Side-chain edits at a nanobody interface with a DUF6894 protein

The starting design is a nanobody (VHH) that lays all three CDR loops across the strands and helix of a DUF6894 domain-containing protein from Bradyrhizobium. All structures are predicted, and every effect on binding is computed from them rather than measured.

Target sequence: MVKFFFDLHEGGNVLRDEDGLDLPDGRRAEVKAWHTACDVAKDSAGHGDATVKVLVRDERAAVLTVELNARVSWKD

Starting nanobody: QVQLVESGGGVVQPGRSLRLSCAASGFTSFLYAMGWYRQAPGKQRELVARIGVFSSYTNYADSVKGRFTISRDNSKNTMYLQMNSLKPEDTAVYYCAAKEFLIISDDFNYWGQGTQVTVSS

Predicted starting complex, target first:
């Protein structure tokens, strides 16, 4: 088990995860970050374009980042 | 366990205002999203307003848009609903709801016990 931390970046704001989660490895952390980013992105529905980034850290360093981008284009 | 406690309900005349509060405690991470739902007698529970952790995304039911304002104070772990220009149709039990970060779900995970709002002439 490794403790991973999931920092949320959205609209220039950052919320640092100080508690973390124990997960078996970095692959499990990637899946968690992916699902979390999707879950957060759903809340931006109806507000136009969105960018959601989840930075995954362990106790030593950054491990990976998941970034989701959504673009809304209205047709004239 | 996450606990949500609503307050601020009451009986008021049409056109008046009320401010609901929802105090949150017992979470292990942060509350990524919070919202207010209401249920009138004999009706289904409906979303009134929703707010994200950065307050950058809010959503309102069409019936309350322009009259109600959702806000949150993360330093107090408290969410508010300012209800202006109240109508008899706003009479309901109002519930606080919240979603904890890193809990994957399609909907809110935690619910308060509700506070009664009655608008009558």
């Amino acid at each position: 088990m490794v403790k991973f931390f999931f920092d949320l970046h959205e609209g220039g704001n950052v919320l640092r995860d100080e508690d973390g989660l124990d997960l078996p490895d970095g692959r499990r952390a990637e899946v968690k970050a992916w699902h979390t980013a999707c879950d957060v992105a759903k809340d931006s529905a109806g507000h136009g374009d969105a960018t959601v980034k989840v930075l995954v850290r362990d106790e030593r360093a950054a491990v990976l980042t998941v970034e989701l981008n959504a673009r809304v284009s209205w047709k004239d | 366990q996450v606990q949500l406690v609503e307050s601020g309900g009451g009986v008021v005349q049409p056109g008046r205002s009320l401010r609901l509060s929802c105090a949150a405690s017992g979470f292990t991470s942060f509350l990524y999203a919070m919202g207010w739902y209401r249920q009138a007698p004999g009706k289904q529970r409906e979303l009134v307003a929703r707010i994200g952790v950065f307050s950058s995304y809010t959503n309102y039911a069409d019936s309350v848009k322009g009259r109600f304002t959702i806000s949150r104070d993360n330093s107090k772990n408290t969410m508010y609903l300012q209800m202006n220009s109240l109508k008899p149709e706003d009479t309901a039990v109002y519930y606080c709801a919240a979603k904890e970060f890193l809990i994957i779900s399609d909907d809110f995970n935690y619910w308060g016990q509700g506070t009664q709002v009655t608008v009558s002439s």

Numbering runs sequentially along each chain, not by an antibody scheme. On the strand side, binder Phe30 touches target Leu15, and binder Phe54 covers target Leu8, Glu10, Asn13, Val14 and Leu15. Binder Phe101 and Leu102 span strand and helix, both meeting target Phe6 and Thr36. Along the helix, binder Arg50, Lys99 and Asp106 form salt bridges with target Asp43, Asp39 and Lys42, respectively. Each candidate is made from, and compared with, the best design so far, called the parent.

The first candidate carries K99N and L102Q, and predicted affinity decreases. In the parent, Lys99 pairs with target Asp39, while Leu102 lies against target Phe6, Leu21 and Thr36. The candidate cannot be placed reliably, so its contacts are unknown. Losing either the charge or the hydrophobic side chain could be responsible.

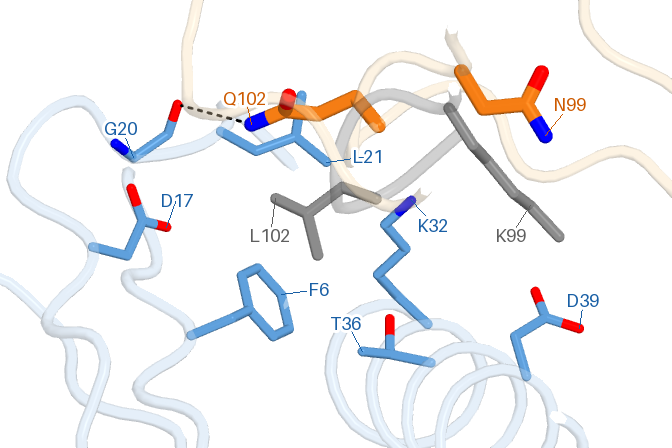
L102Q and K99N near target Phe6, Leu21, Thr36 and Asp39, with old side chains in gray, new ones in orange and target residues in blue. Only one of the repeated predictions is pictured each time, with dashes for its possible hydrogen bonds; the text counts only contacts that most of the models share.

With T28N and Y32A, predicted affinity increases, and both edits are kept. Binder Tyr32 had hydrogen-bonded to target Asp43 and the backbone of Asp39 and Val40, whereas alanine makes no lasting contact. Binder Asn28 only grazes target Asp19 and Gly20. Elsewhere, binder Ser29, Val53 and Ile104 gain contacts with target Asp17, Leu8 and Asp39, respectively. The loops may settle better, though neither edit can be credited alone.

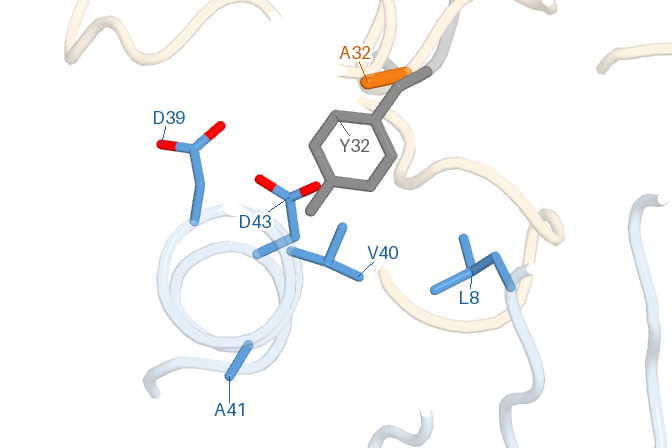
Y32A beside target Asp39, Val40 and Asp43.

F101S with L102P decreases predicted affinity sharply. The parent's two side chains together cover target Phe6, Leu8, Leu21 and Thr36, and no dependable binding mode emerges without them. Serine offers little nonpolar surface, and proline restricts the backbone, which at this position had hydrogen-bonded to target Lys32.

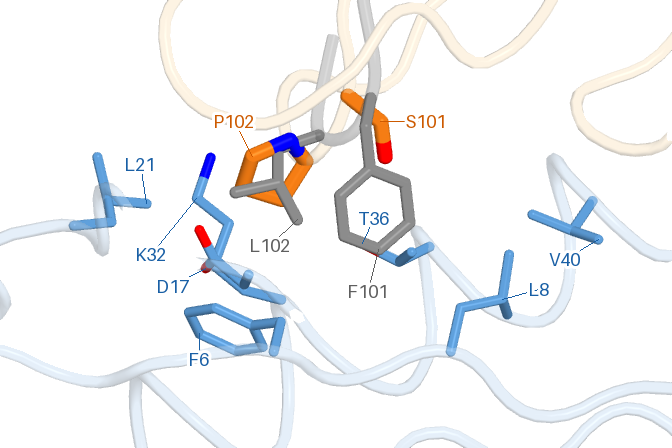
L102P and F101S among target Phe6, Leu8, Leu21, Lys32 and Thr36.

Combining F54N and L102D brings a large decrease in predicted affinity. Binder Phe54 and Leu102 had each covered a hydrophobic part of the target, and the candidate's placement is uncertain. Polar replacements probably suit these surfaces poorly, since burying an amide or a carboxylate costs its interactions with water.

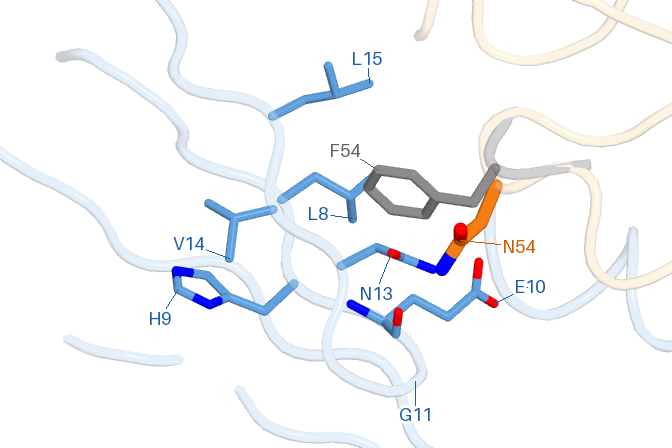
F54N, laid onto the parent's pose, near target Leu8, Glu10, Asn13, Val14 and Leu15.

The next candidate carries A32R and I104N, and predicted affinity increases. Unlike alanine, binder Arg32 reaches the helix, forming salt bridges with target Asp39 and Asp43 and a hydrogen bond to the Asp39 backbone. Binder Ile104 had rested against target His35 and Asp39, while Asn104 hydrogen-bonds to target Lys32 and Asp39. Both edits appear to suit this charged surface, even though binder Arg50 and Lys99 lose their original salt bridges. This candidate becomes the parent.

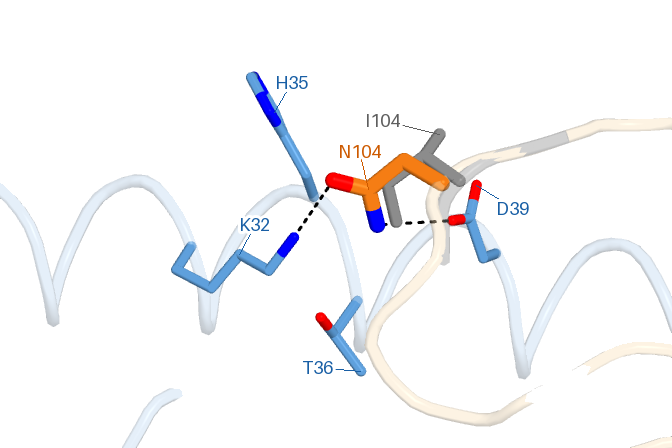
I104N beside target Lys32, His35, Thr36 and Asp39.

After S29Y and F101Y, predicted affinity decreases. Binder Ser29 had hydrogen-bonded to target Asp17 and Asp19, while Tyr29 leans on Asp19 and bonds to the target's Gly20 backbone. Binder Tyr101 keeps the ring contacts, reaches target Val40 and bonds to the target's Phe6 backbone. Losses elsewhere, including the salt bridge from binder Arg32 to target Asp39, may outweigh these gains.

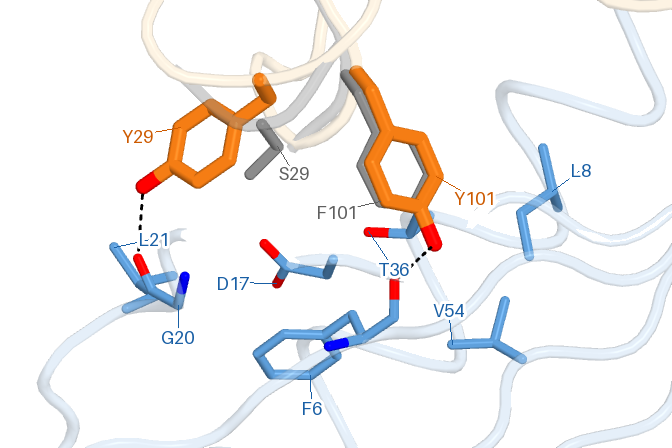
F101Y and S29Y near target Phe6, Leu8, Asp17, Gly20 and Thr36.

R32Y alone decreases predicted affinity greatly. The tyrosine lies against target Asp39 and Val40 but cannot replace arginine's salt bridges, and binder Asn28 and Ser29 lose their hydrogen bonds to the target's Asp17 to Gly20 loop. Arginine thus seems both to complement the acidic helix and to help position CDR1.

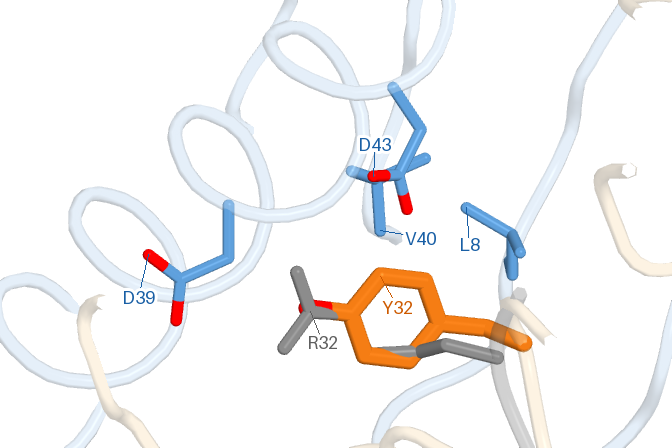
R32Y beside target Leu8, Asp39, Val40 and Asp43.

Pairing K99R with D106Y produces a steep decrease in predicted affinity. In the parent, Lys99 now pairs with target Asp43, and Asp106 with target Lys42. Binder Arg99 hardly reaches its partner, and Tyr106 finds none. The lost ion pairs probably matter more than relieving repulsion between binder Asp106 and target Asp39.

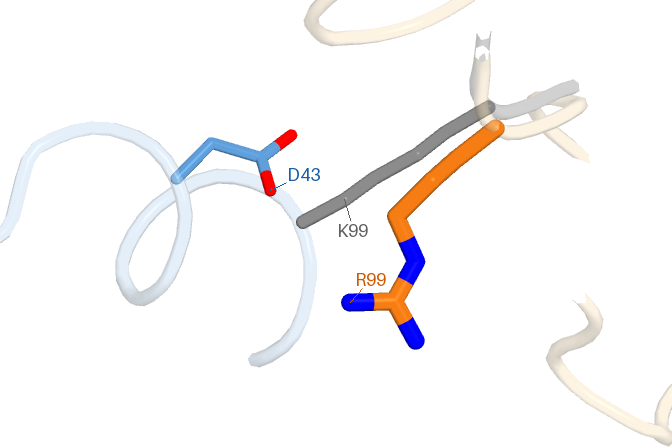
K99R near target Asp43.

With Y57D and F101W, predicted affinity decreases markedly. Binder Tyr57 had rested against target Ser44 and His47, which aspartate only brushes. Binder Trp101 keeps the phenylalanine's contacts and adds target Val40 and a bond to the Phe6 backbone, but binder Phe30 and Ala33 lose touch with target Leu8 and Asp43, respectively. Either the missing ring or the added bulk could be the cause.

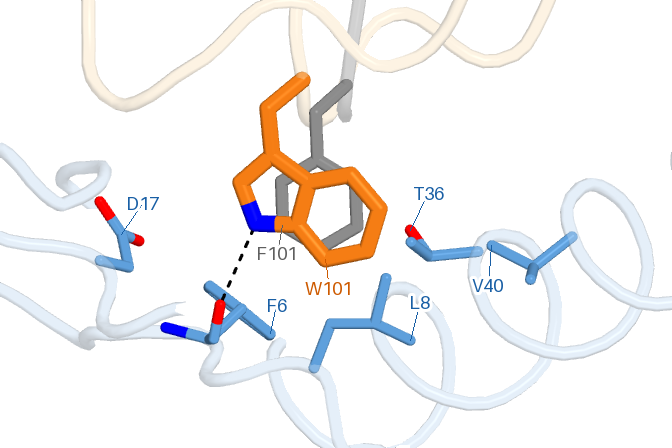
F101W among target Phe6, Leu8, Thr36 and Val40.

N28Y and R32H together decrease predicted affinity by a wide margin. Binder position 28 trades a hydrogen bond to the target's Gly20 backbone for contact with Asp19. Binder His32 hydrogen-bonds to target Asp43 and the Asp39 backbone but forms no salt bridge. A mostly neutral histidine is probably a poor substitute for arginine's charge.

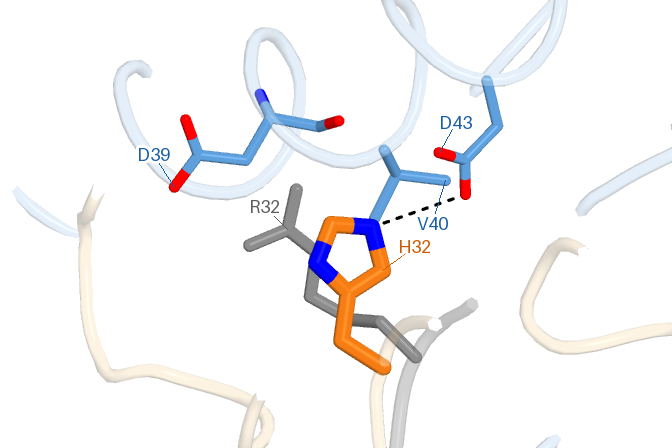
R32H beside target Asp39, Val40 and Asp43.

The single edit Y57E decreases predicted affinity. Glutamate retains the contacts with target Ser44 and His47 and adds a hydrogen bond to Ser44. It also brings a negative charge close to target Glu10, and that repulsion, along with the loss of the ring, plausibly outweighs the new bond.

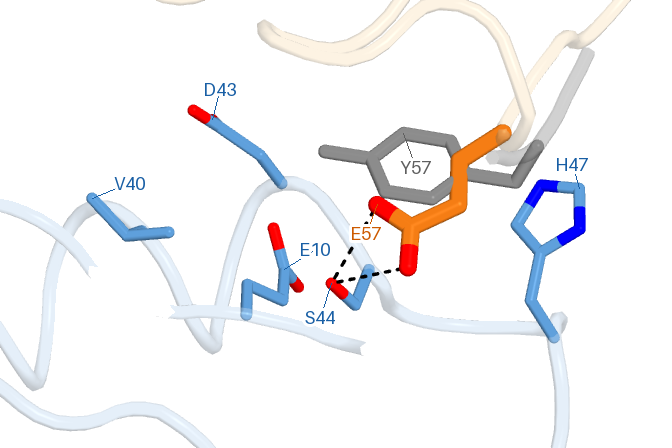
Y57E near target Glu10, Ser44 and His47.

For F54S with Y57I, the decrease in predicted affinity is large. Binder Ser54 only skims target Glu10 and Asn13, where phenylalanine had spread across the strands. Binder Ile57 keeps target His47 but loses Ser44. Reduced coverage of the target is the likely explanation.

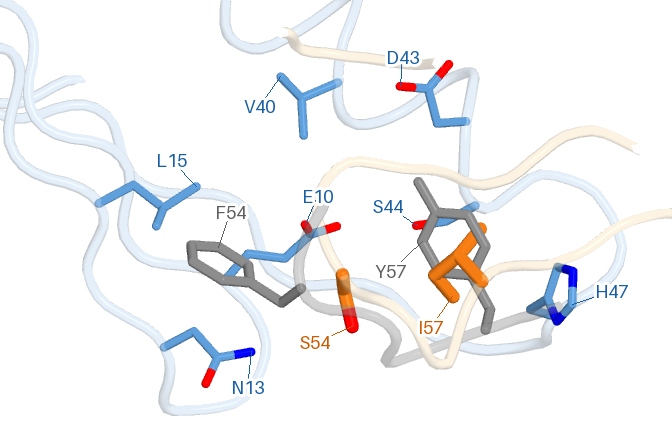
F54S and Y57I near target Glu10, Asn13, Leu15, Ser44 and His47.

When R32Y is combined with F54L, predicted affinity decreases strongly. Binder position 32 again loses its salt bridges, and Leu54 misses target Leu8 and Val14, which phenylalanine had reached. Because R32Y is very costly by itself, the effect of leucine remains unresolved.

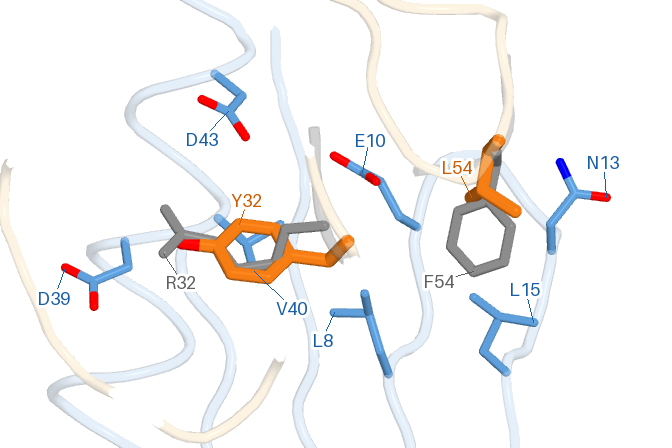
F54L and R32Y near target Leu8, Leu15, Asp39 and Asp43.

N28T with R32Y gives a pronounced decrease in predicted affinity. Binder Thr28 loses the bond to target Gly20, and Tyr32 touches target Leu8, Val40 and Asp43 without pairing charges. This candidate differs from the start only by I104N, so that edit alone does not reproduce the parent's gains.

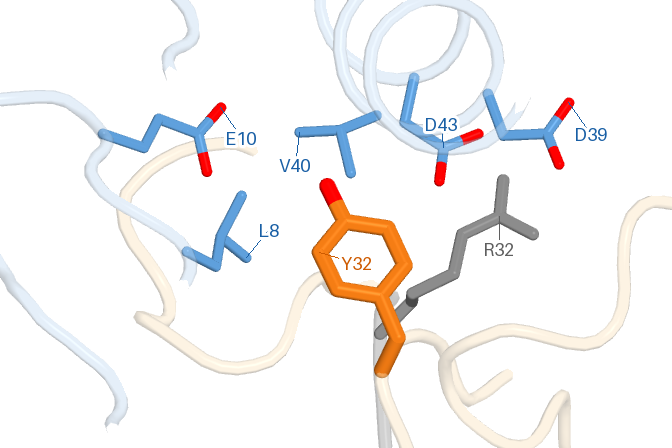
R32Y among target Leu8, Asp39, Val40 and Asp43.

On introducing R32G and Y57L, predicted affinity decreases sharply. Glycine gives up all of arginine's contacts, and binder Leu57 meets target Asp43 and His47 instead of Ser44 and His47. Binder Arg50 regains its salt bridge with target Asp43, apparently without compensating.

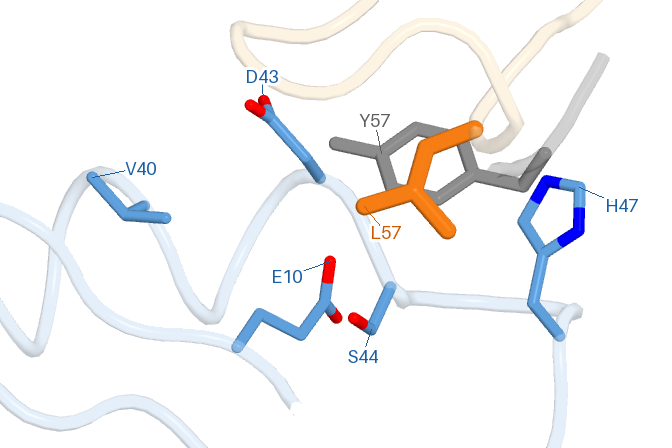
Y57L beside target Asp43, Ser44 and His47.

The single edit S55G increases predicted affinity and is kept. Neither serine nor glycine touches the target consistently, so contacts do not explain the result. Glycine may permit a more favorable CDR2 backbone next to binder Phe54.

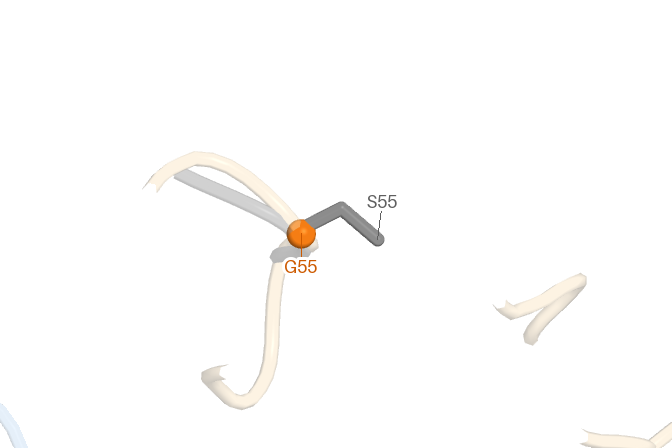
S55G, with no target residue close enough to be drawn.

The best design carries T28N, Y32R, S55G and I104N. Its predicted affinity is far higher than that of the start, and its interface is modelled with confidence.

Final nanobody: QVQLVESGGGVVQPGRSLRLSCAASGFNSFLRAMGWYRQAPGKQRELVARIGVFGSYTNYADSVKGRFTISRDNSKNTMYLQMNSLKPEDTAVYYCAAKEFLINSDDFNYWGQGTQVTVSS

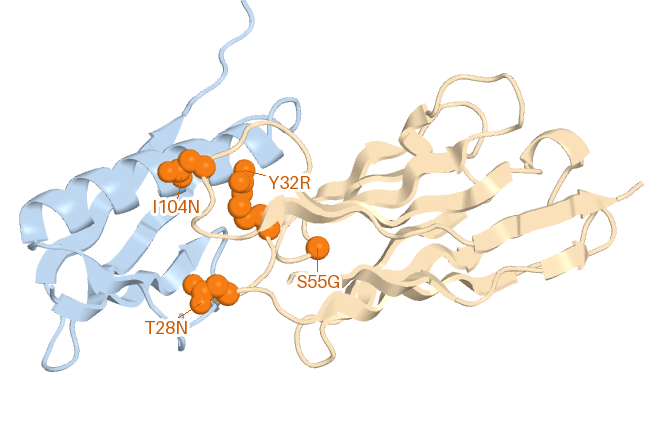
The final complex, with the target in pale blue, the binder in pale orange and side chains that differ from the start as orange spheres.

Against this target, the predictions favor hydrophobic coverage of the strands together with complementary charge along the helix. Binder Phe54, Phe101 and Leu102 provide the coverage around target Phe6, Leu8, Leu15 and Leu21, although each was changed only in paired edits. The clearest preference is for arginine at binder position 32, facing target Asp39 and Asp43, with binder Lys99, Asn104 and Asp106 completing the polar network. The favored binder also has small hydrogen-bonding residues at 28 and 29, glycine at 55 and tyrosine at 57. The predictions disfavor replacing binder Arg32, placing an acid near target Glu10, or making the hydrophobic anchors polar. Candidates with larger rings at binder position 101 also fare worse, despite the added contacts there.